# A Minibinder for Holo-[acyl-carrier-protein] Synthase, Residue by Residue

## The target and its site

The target is holo-[acyl-carrier-protein] synthase from a Clostridiales bacterium, an enzyme that attaches the phosphopantetheine arm to acyl carrier protein. The sequence used here may be one domain of it.

Target sequence: MIANGVDIVSIRRVEEACARSGEAFWRRVLSEEERAIIPRNDKRKTEFLAGRFAAKEAVSKALGTGIGGEGVAMTDMKILAKENGAPYVLLSGRAKEVYERYQGRSISISISHDEGMAVAFCCIEWEKAEGEA

The binder is a 76-residue helical minibinder.

Starting design: KKFDEKEAFSLFFRLWRKLAKDIDPFDLFEQYVKFMDRLEEKKKKRKKKGKKVSEDDFEEIFKEVAREYLRENKKR

Every structure and every outcome below is computed rather than measured, so experiments could tell a different story.

The site on the target has two characters. One is a helical surface rich in arginine (R13, R20, R27, R28, with R94 further along the chain) that also offers greasy side chains: V14, A17, F25, F53 and M74. The other is a glycine-rich loop, I67 to A73, where much of what a binder can touch is backbone.

In the starting model, helix 1 of the binder faces the loop. F9 packs against I67, G68, A73 and M74, F13 packs against I67, and S10 hydrogen-bonds to the backbone of G68. Helix 2 covers the helical surface. F26 and F29 sit among the greasy residues, V33 touches F25, and Y32 and M36 lie against R28. Acidic binder residues answer the arginines: D24 and D27 pair with R13, E30 with R20, and E5 with R28. K6 pairs with the target's D76.

Each step below makes one or more replacements in the parent, meaning the best design so far. A replacement is carried forward only if the result is predicted to beat the parent.

## The glycine loop and the arginine helix

The first step is S10->K, on helix 1 facing the loop. Predicted affinity stays about level, and the parent is kept. Serine's hydrogen bond to the backbone of G68 goes, and the model cannot place the lysine with any confidence. One hydrogen bond at this spot probably contributes little overall.

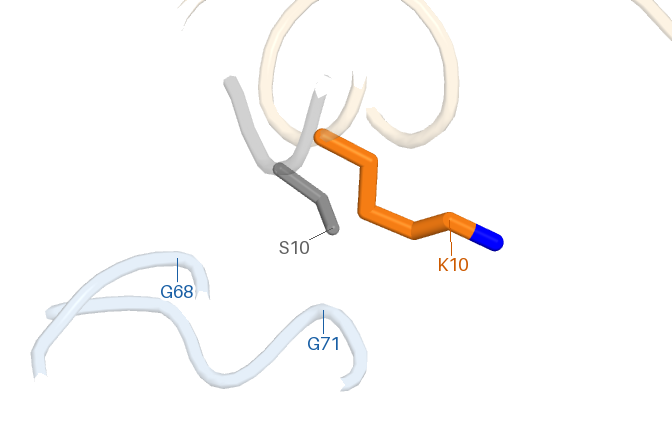
S10->K beside target residues G68 and G71, with the old side chain in gray, the new one in orange and the target's residues in blue. The close-ups each come from a single predicted structure, whose polar contacts are dashed; the text goes by what most predictions agree on, which may be fewer bonds.

The next step is E30->R, in the middle of helix 2. The calculation sees no real difference, so the parent stands. E30 forms a salt bridge with the target's R20 and packs on F25. The arginine still packs on F25 but brings a like charge close to R20, which should be unfavorable. Elsewhere the binder's E40 gains a salt bridge with R28, which may offset that cost.

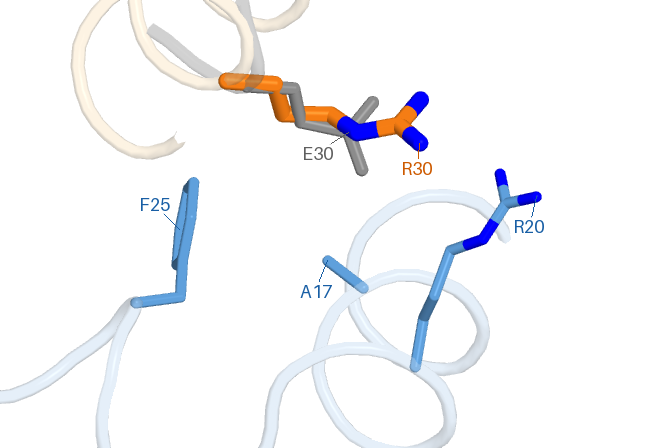
E30->R beside target residues A17, R20 and F25.

F13->W follows, on the loop-facing side of helix 1. The modelled interface neither improves nor deteriorates noticeably, and the parent remains. Phenylalanine packs on I67. Tryptophan does too, while reaching G68 and adding a hydrogen bond to the backbone of I67. These extra contacts bring no predicted gain, and the contacts do not say why.

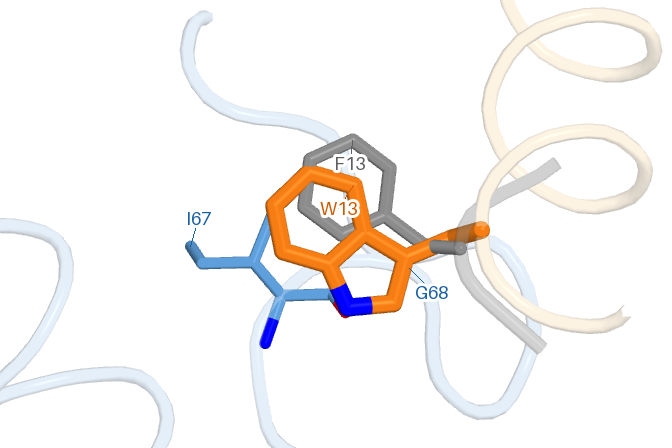
F13->W beside target residues I67 and G68.

Now F9->I, one helical turn earlier. This replacement is predicted to stabilize the complex, and it becomes part of the new parent. Phenylalanine touched I67, G68, A73 and M74; isoleucine touches G68, G71 and A73. Around it, K6 now packs on R94, R17 hydrogen-bonds to the backbone of I67, and F29 reaches I67, while S10 loses its bond to G68 and P25 its contact with E57. A plausible reading is that a smaller greasy side chain fits better against the glycines.

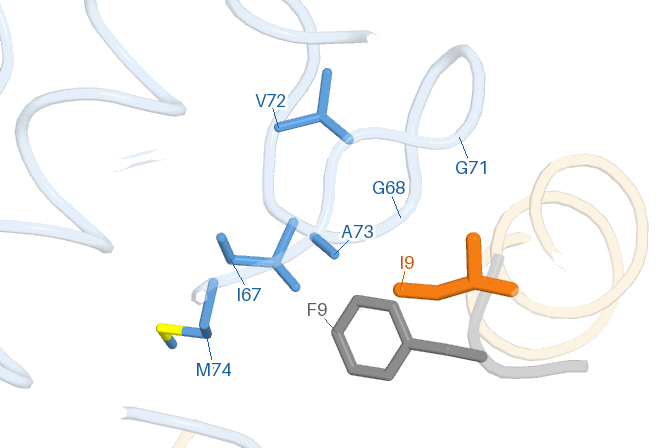
F9->I beside target residues I67, G68, G71, V72, A73 and M74.

## The loop's edge and the far end of helix 2

With I9 in place, S10->K is tried again in the new parent. Predicted affinity again holds steady, and the parent is unchanged. Serine now only grazes G68, E70 and G71. The lysine packs on E70 and G71, and V33 picks up A24. Lysine and E70 carry opposite charges, yet the model shows no salt bridge between them, which may be why the added contact counts for little.

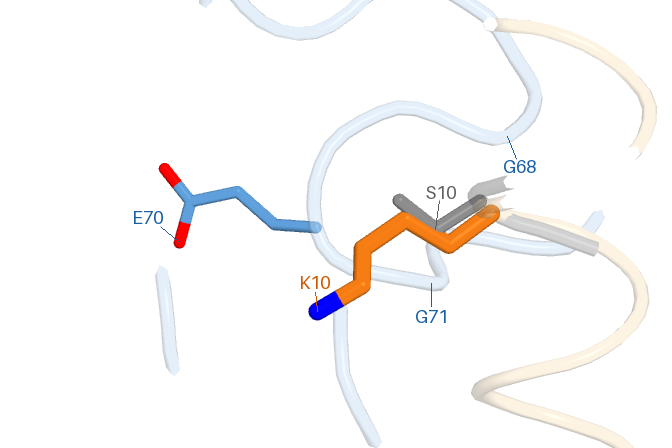
S10->K, in the parent carrying I9, beside target residues G68, E70 and G71.

D37->T comes next, toward the end of helix 2. The calculation is indifferent, and the parent stays. D37 lightly touches A24 and R28; threonine keeps only the light touch on A24, while V33 gains packing there. An acid near R28 sounds useful, but this contact was probably too slight to matter.

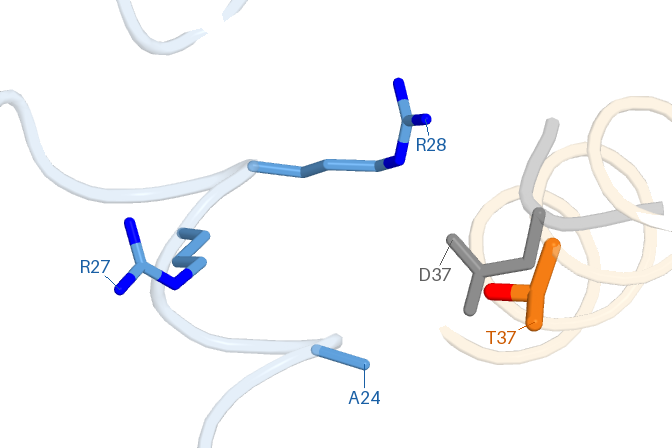
D37->T beside target residues A24, R27 and R28.

The following step pairs V33->F + M36->I, both on helix 2. The modelled interface deteriorates severely, and the parent is retained. V33 packs on F25 and R28, and M36 on R28; after the replacements, neither new side chain has a trustworthy position. The bulkier phenylalanine may not fit where valine did, but the two replacements were made together, so the loss cannot be assigned to either.

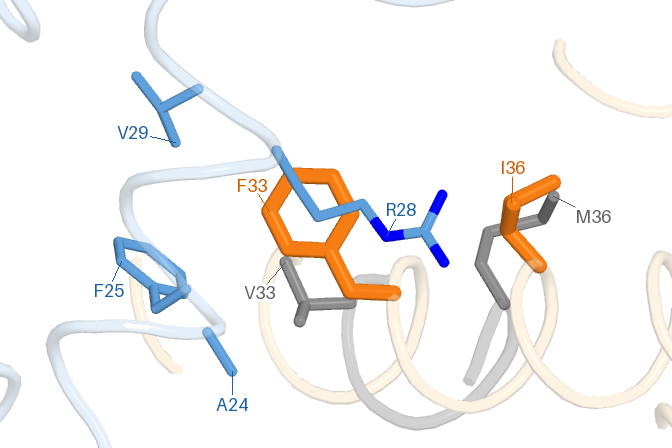
V33->F + M36->I beside target residues A24, F25, R28 and V29.

## From the start of helix 1 to the turn

K6->A + I9->K changes two helix 1 residues at once. The result is predicted to bind about as well as the parent, which is kept. K6 packs on R94 despite their like charges, and I9 packs on G68, G71 and A73. Neither A6 nor K9 holds a steady contact with the target. In exchange, S10 regains its hydrogen bond to the backbone of G68 and P25 its packing on E57. Relief of the K6–R94 repulsion may help balance the lost packing, though the pair cannot be separated.

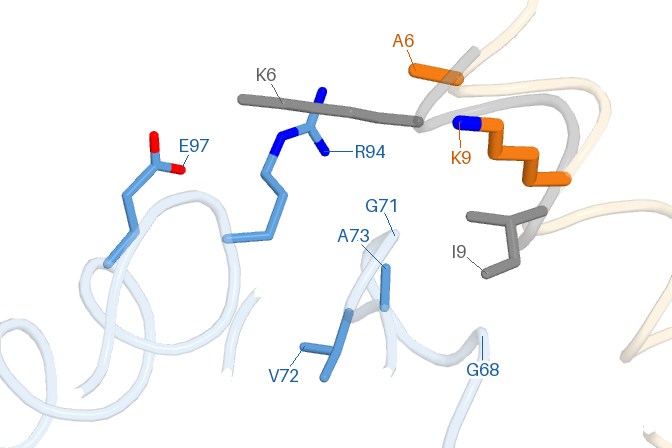
K6->A + I9->K beside target residues G68, G71, V72, A73, R94 and E97.

F13->A + E30->V touches both helices. It is predicted to destabilize the complex, so the parent survives. F13 packs on I67 and G68, whereas alanine makes no steady contact. E30 gives up its salt bridge with R20 and its packing on F25, and valine only brushes A17, R20 and F25. I9 gains I67 but loses G71, F29 loses I67, and S10 bonds to G68 again. Lost greasy surface and lost charge pairing are both reasonable suspects, and this step cannot tell them apart.

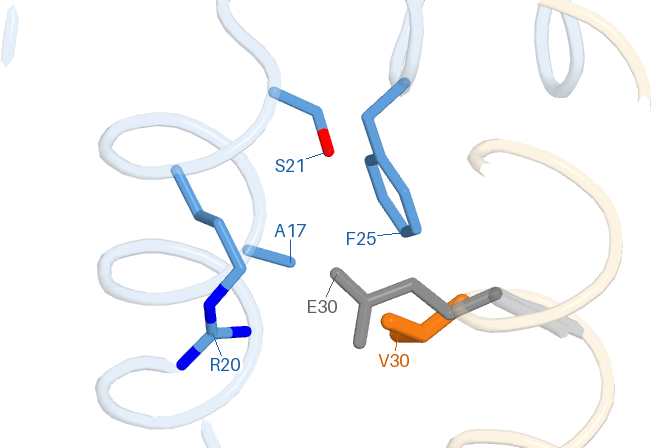
E30->V, from the step that also carries F13->A, beside target residues A17, R20, S21 and F25.

D24->W replaces an acid in the loop between the helices. Predicted affinity is essentially flat, and the parent holds. The salt bridge with R13 disappears, and tryptophan finds no steady contact. I9 also loses its packing on G68, G71 and A73, while S10 and P25 regain G68 and E57. D27 also pairs with R13, so D24 may be partly redundant.

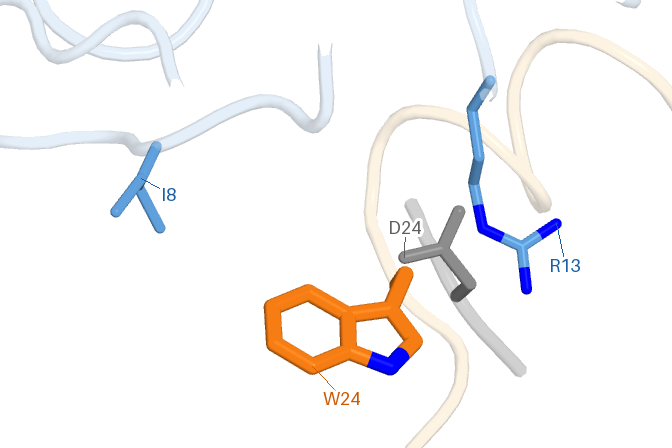
D24->W beside target residues I8 and R13.

## Helix 1 along the loop, and a distant helix 3 residue

K6->P + E55->K joins a helix 1 residue near R94 to a helix 3 residue that never touches the target. The combination is favored by the calculation and becomes the new parent. P6 still packs on R94, now without lysine's positive charge, and I9 loses A73. Easing that repulsion is a sensible inference for part of the gain, but K55 has no steady target contact either, and no step separates the two.

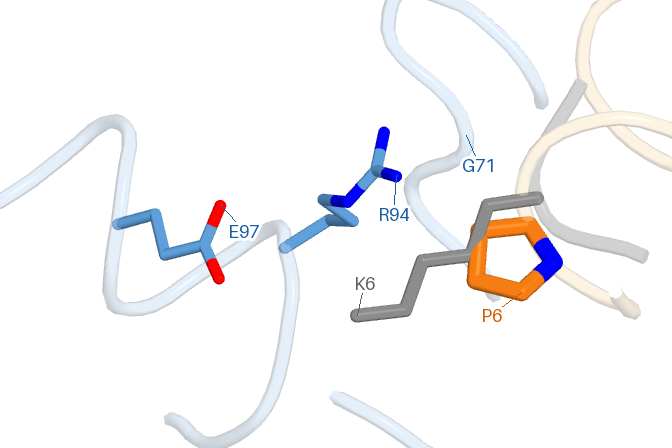
K6->P, from the step that also carries E55->K, beside target residues G71, R94 and E97.

S10->Y revisits the loop-facing serine. The outcome is a near tie, and the parent does not change. Both side chains only skim G68, E70 and G71. Tyrosine's larger ring gains no firmer hold, which fits the small effect.

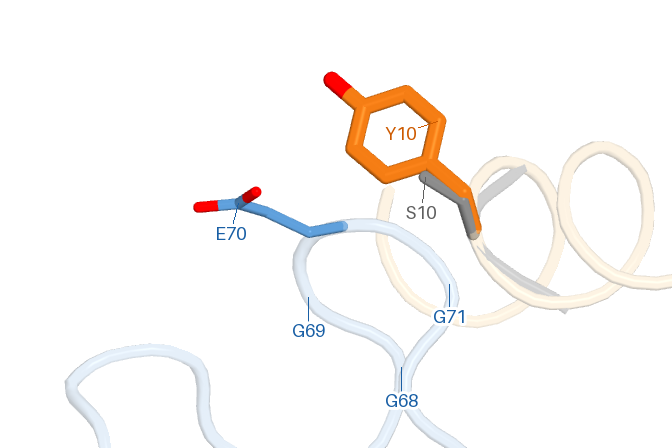
S10->Y beside target residues G68, G69, E70 and G71.

R17->F sits further down helix 1. This replacement is disfavored by the calculation, and the parent stays. R17 hydrogen-bonds to the backbone of I67; phenylalanine cannot do so through its side chain and makes no steady contact. P6 gains G71, I9 gains A73 and E30 gains A17, but these do not make up the difference. Losing the polar contact is the likeliest reason.

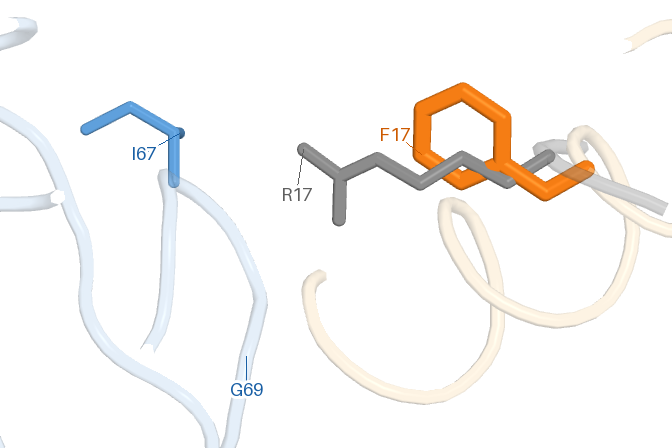
R17->F beside target residues I67 and G69.

## The greasy face of helix 2

F29->W exchanges one aromatic for a larger one. It is predicted to bind worse, so F29 stays in the parent. Phenylalanine packs on F25, R28, V29, F53, I67 and M74. Tryptophan keeps F25, F53, I67 and M74 and adds A73, but loses R28 and V29, even as E30 gains a hydrogen bond to S21. The larger ring may simply be too big here.

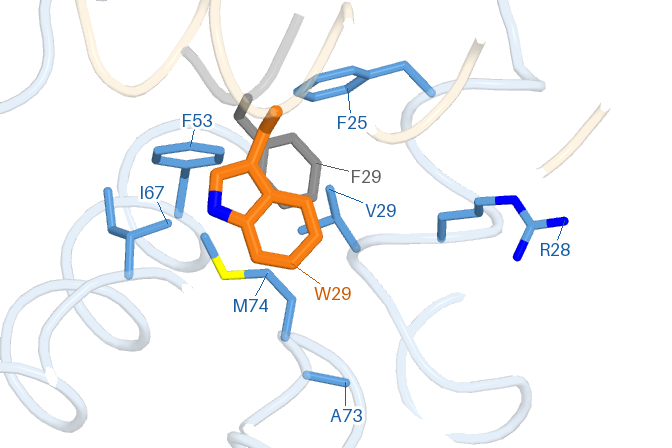
F29->W beside target residues F25, R28, V29, F53, I67, A73 and M74.

F29->A goes the other way in size. Predicted affinity barely moves, and the parent is kept. Alanine retains F25, F53 and M74 but loses R28, V29 and I67. Y32 gains M74, while F26 loses V9. So much lost packing would usually be expected to cost something, and the contacts do not fully explain why it does not.

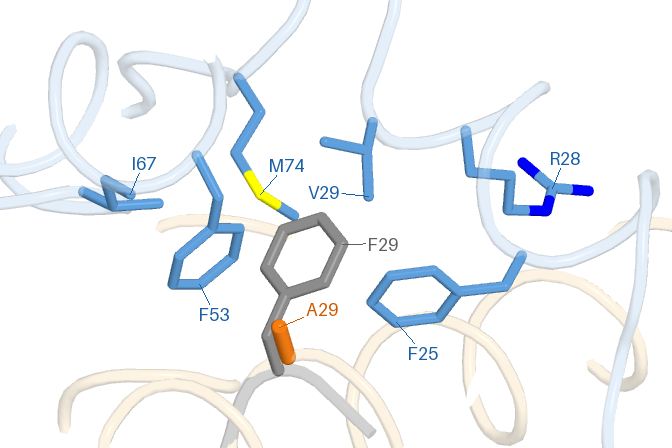
F29->A beside target residues F25, R28, V29, F53, I67 and M74.

F13->M + F29->N alters both helices together. The complex is predicted to be strongly destabilized, and the parent remains. F13 had packed on I67 and G68, and F29 on its broad greasy patch; now neither new side chain is placed reliably. Asparagine's polar amide seems a poor match for those greasy neighbors, but methionine arrives at the same time, so blame cannot be apportioned.

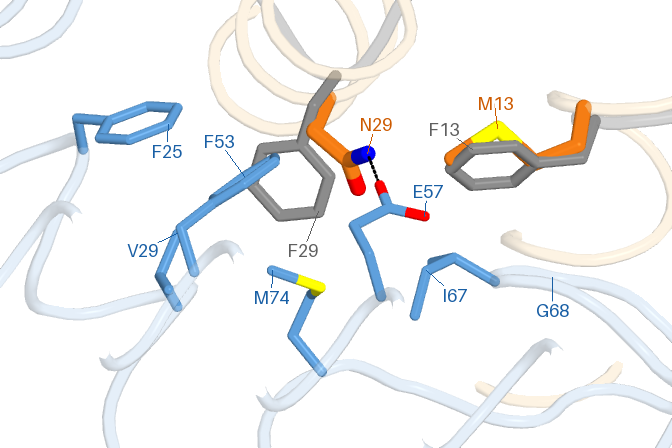
F13->M + F29->N beside target residues F25, V29, F53, E57, I67, G68 and M74.

F26->L, near the start of helix 2, swaps a ring for a smaller branched chain. Predicted affinity rises, and this design becomes the new parent. Phenylalanine packs on V9, R13, V14, A17, F25 and F53; leucine keeps R13, V14, F25 and F53. E30 moves its packing from F25 to A17, and V33 gains A24. Leucine may fit this greasy pocket more comfortably, although the contact changes alone do not prove it.

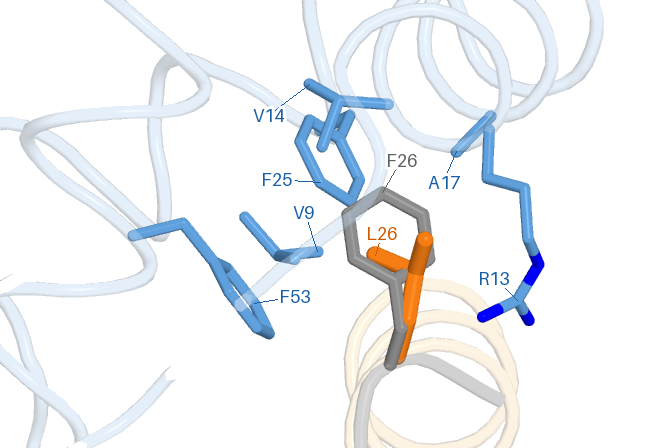
F26->L beside target residues V9, R13, V14, A17, F25 and F53.

## The finished complex

The best design overall is therefore the one carrying F9->I, K6->P + E55->K and F26->L. It is predicted to bind far better than the starting design, with a confidently modelled interface.

Final design: KKFDEPEAISLFFRLWRKLAKDIDPLDLFEQYVKFMDRLEEKKKKRKKKGKKVSKDDFEEIFKEVAREYLRENKKR

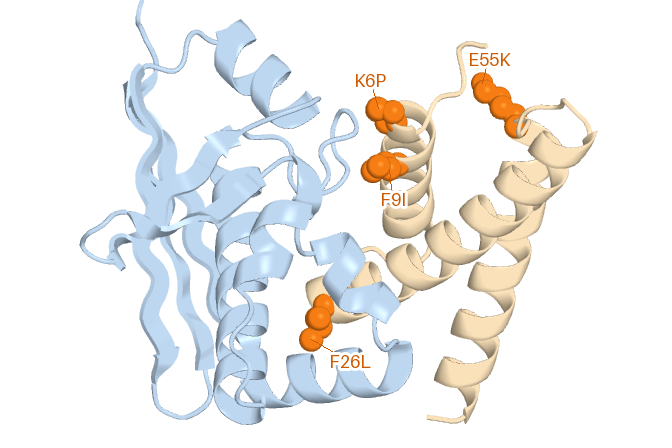
The whole final complex, with the target in pale blue, the binder in pale orange and the side chains that differ from the start as orange spheres.

## What this target wants from a binder

Against the glycine loop, the predictions favor a compact greasy residue at position 9, where isoleucine beats phenylalanine. Position 13 accepts phenylalanine or tryptophan equally; alanine and methionine appear only in combinations that fare worse, so keeping an aromatic is the cautious choice. Position 17 wants a side chain that can hydrogen-bond to the backbone of I67, as arginine does, and phenylalanine is a poor substitute. Position 10 is permissive: serine, lysine and tyrosine come out alike.

Against the helical surface, position 26 favors leucine over phenylalanine. Position 29 tolerates phenylalanine or alanine but not the larger tryptophan, and asparagine is suspect, though tested only alongside F13->M. V33 and M36 are best left alone, since replacing both is predicted to be very costly, with the culprit unknown.

Charge calls for a lighter touch. Acids suit the target's arginines in principle, and D24, D27 and E30 all form modelled salt bridges in the final design. Yet D24->W and E30->R each cost nothing noticeable, so no single one of those two pairs looks essential; D27 was never varied. Near R94, avoiding a positive charge is reasonable, and proline at position 6 belongs to a favored pair, but its share of that gain remains unsettled.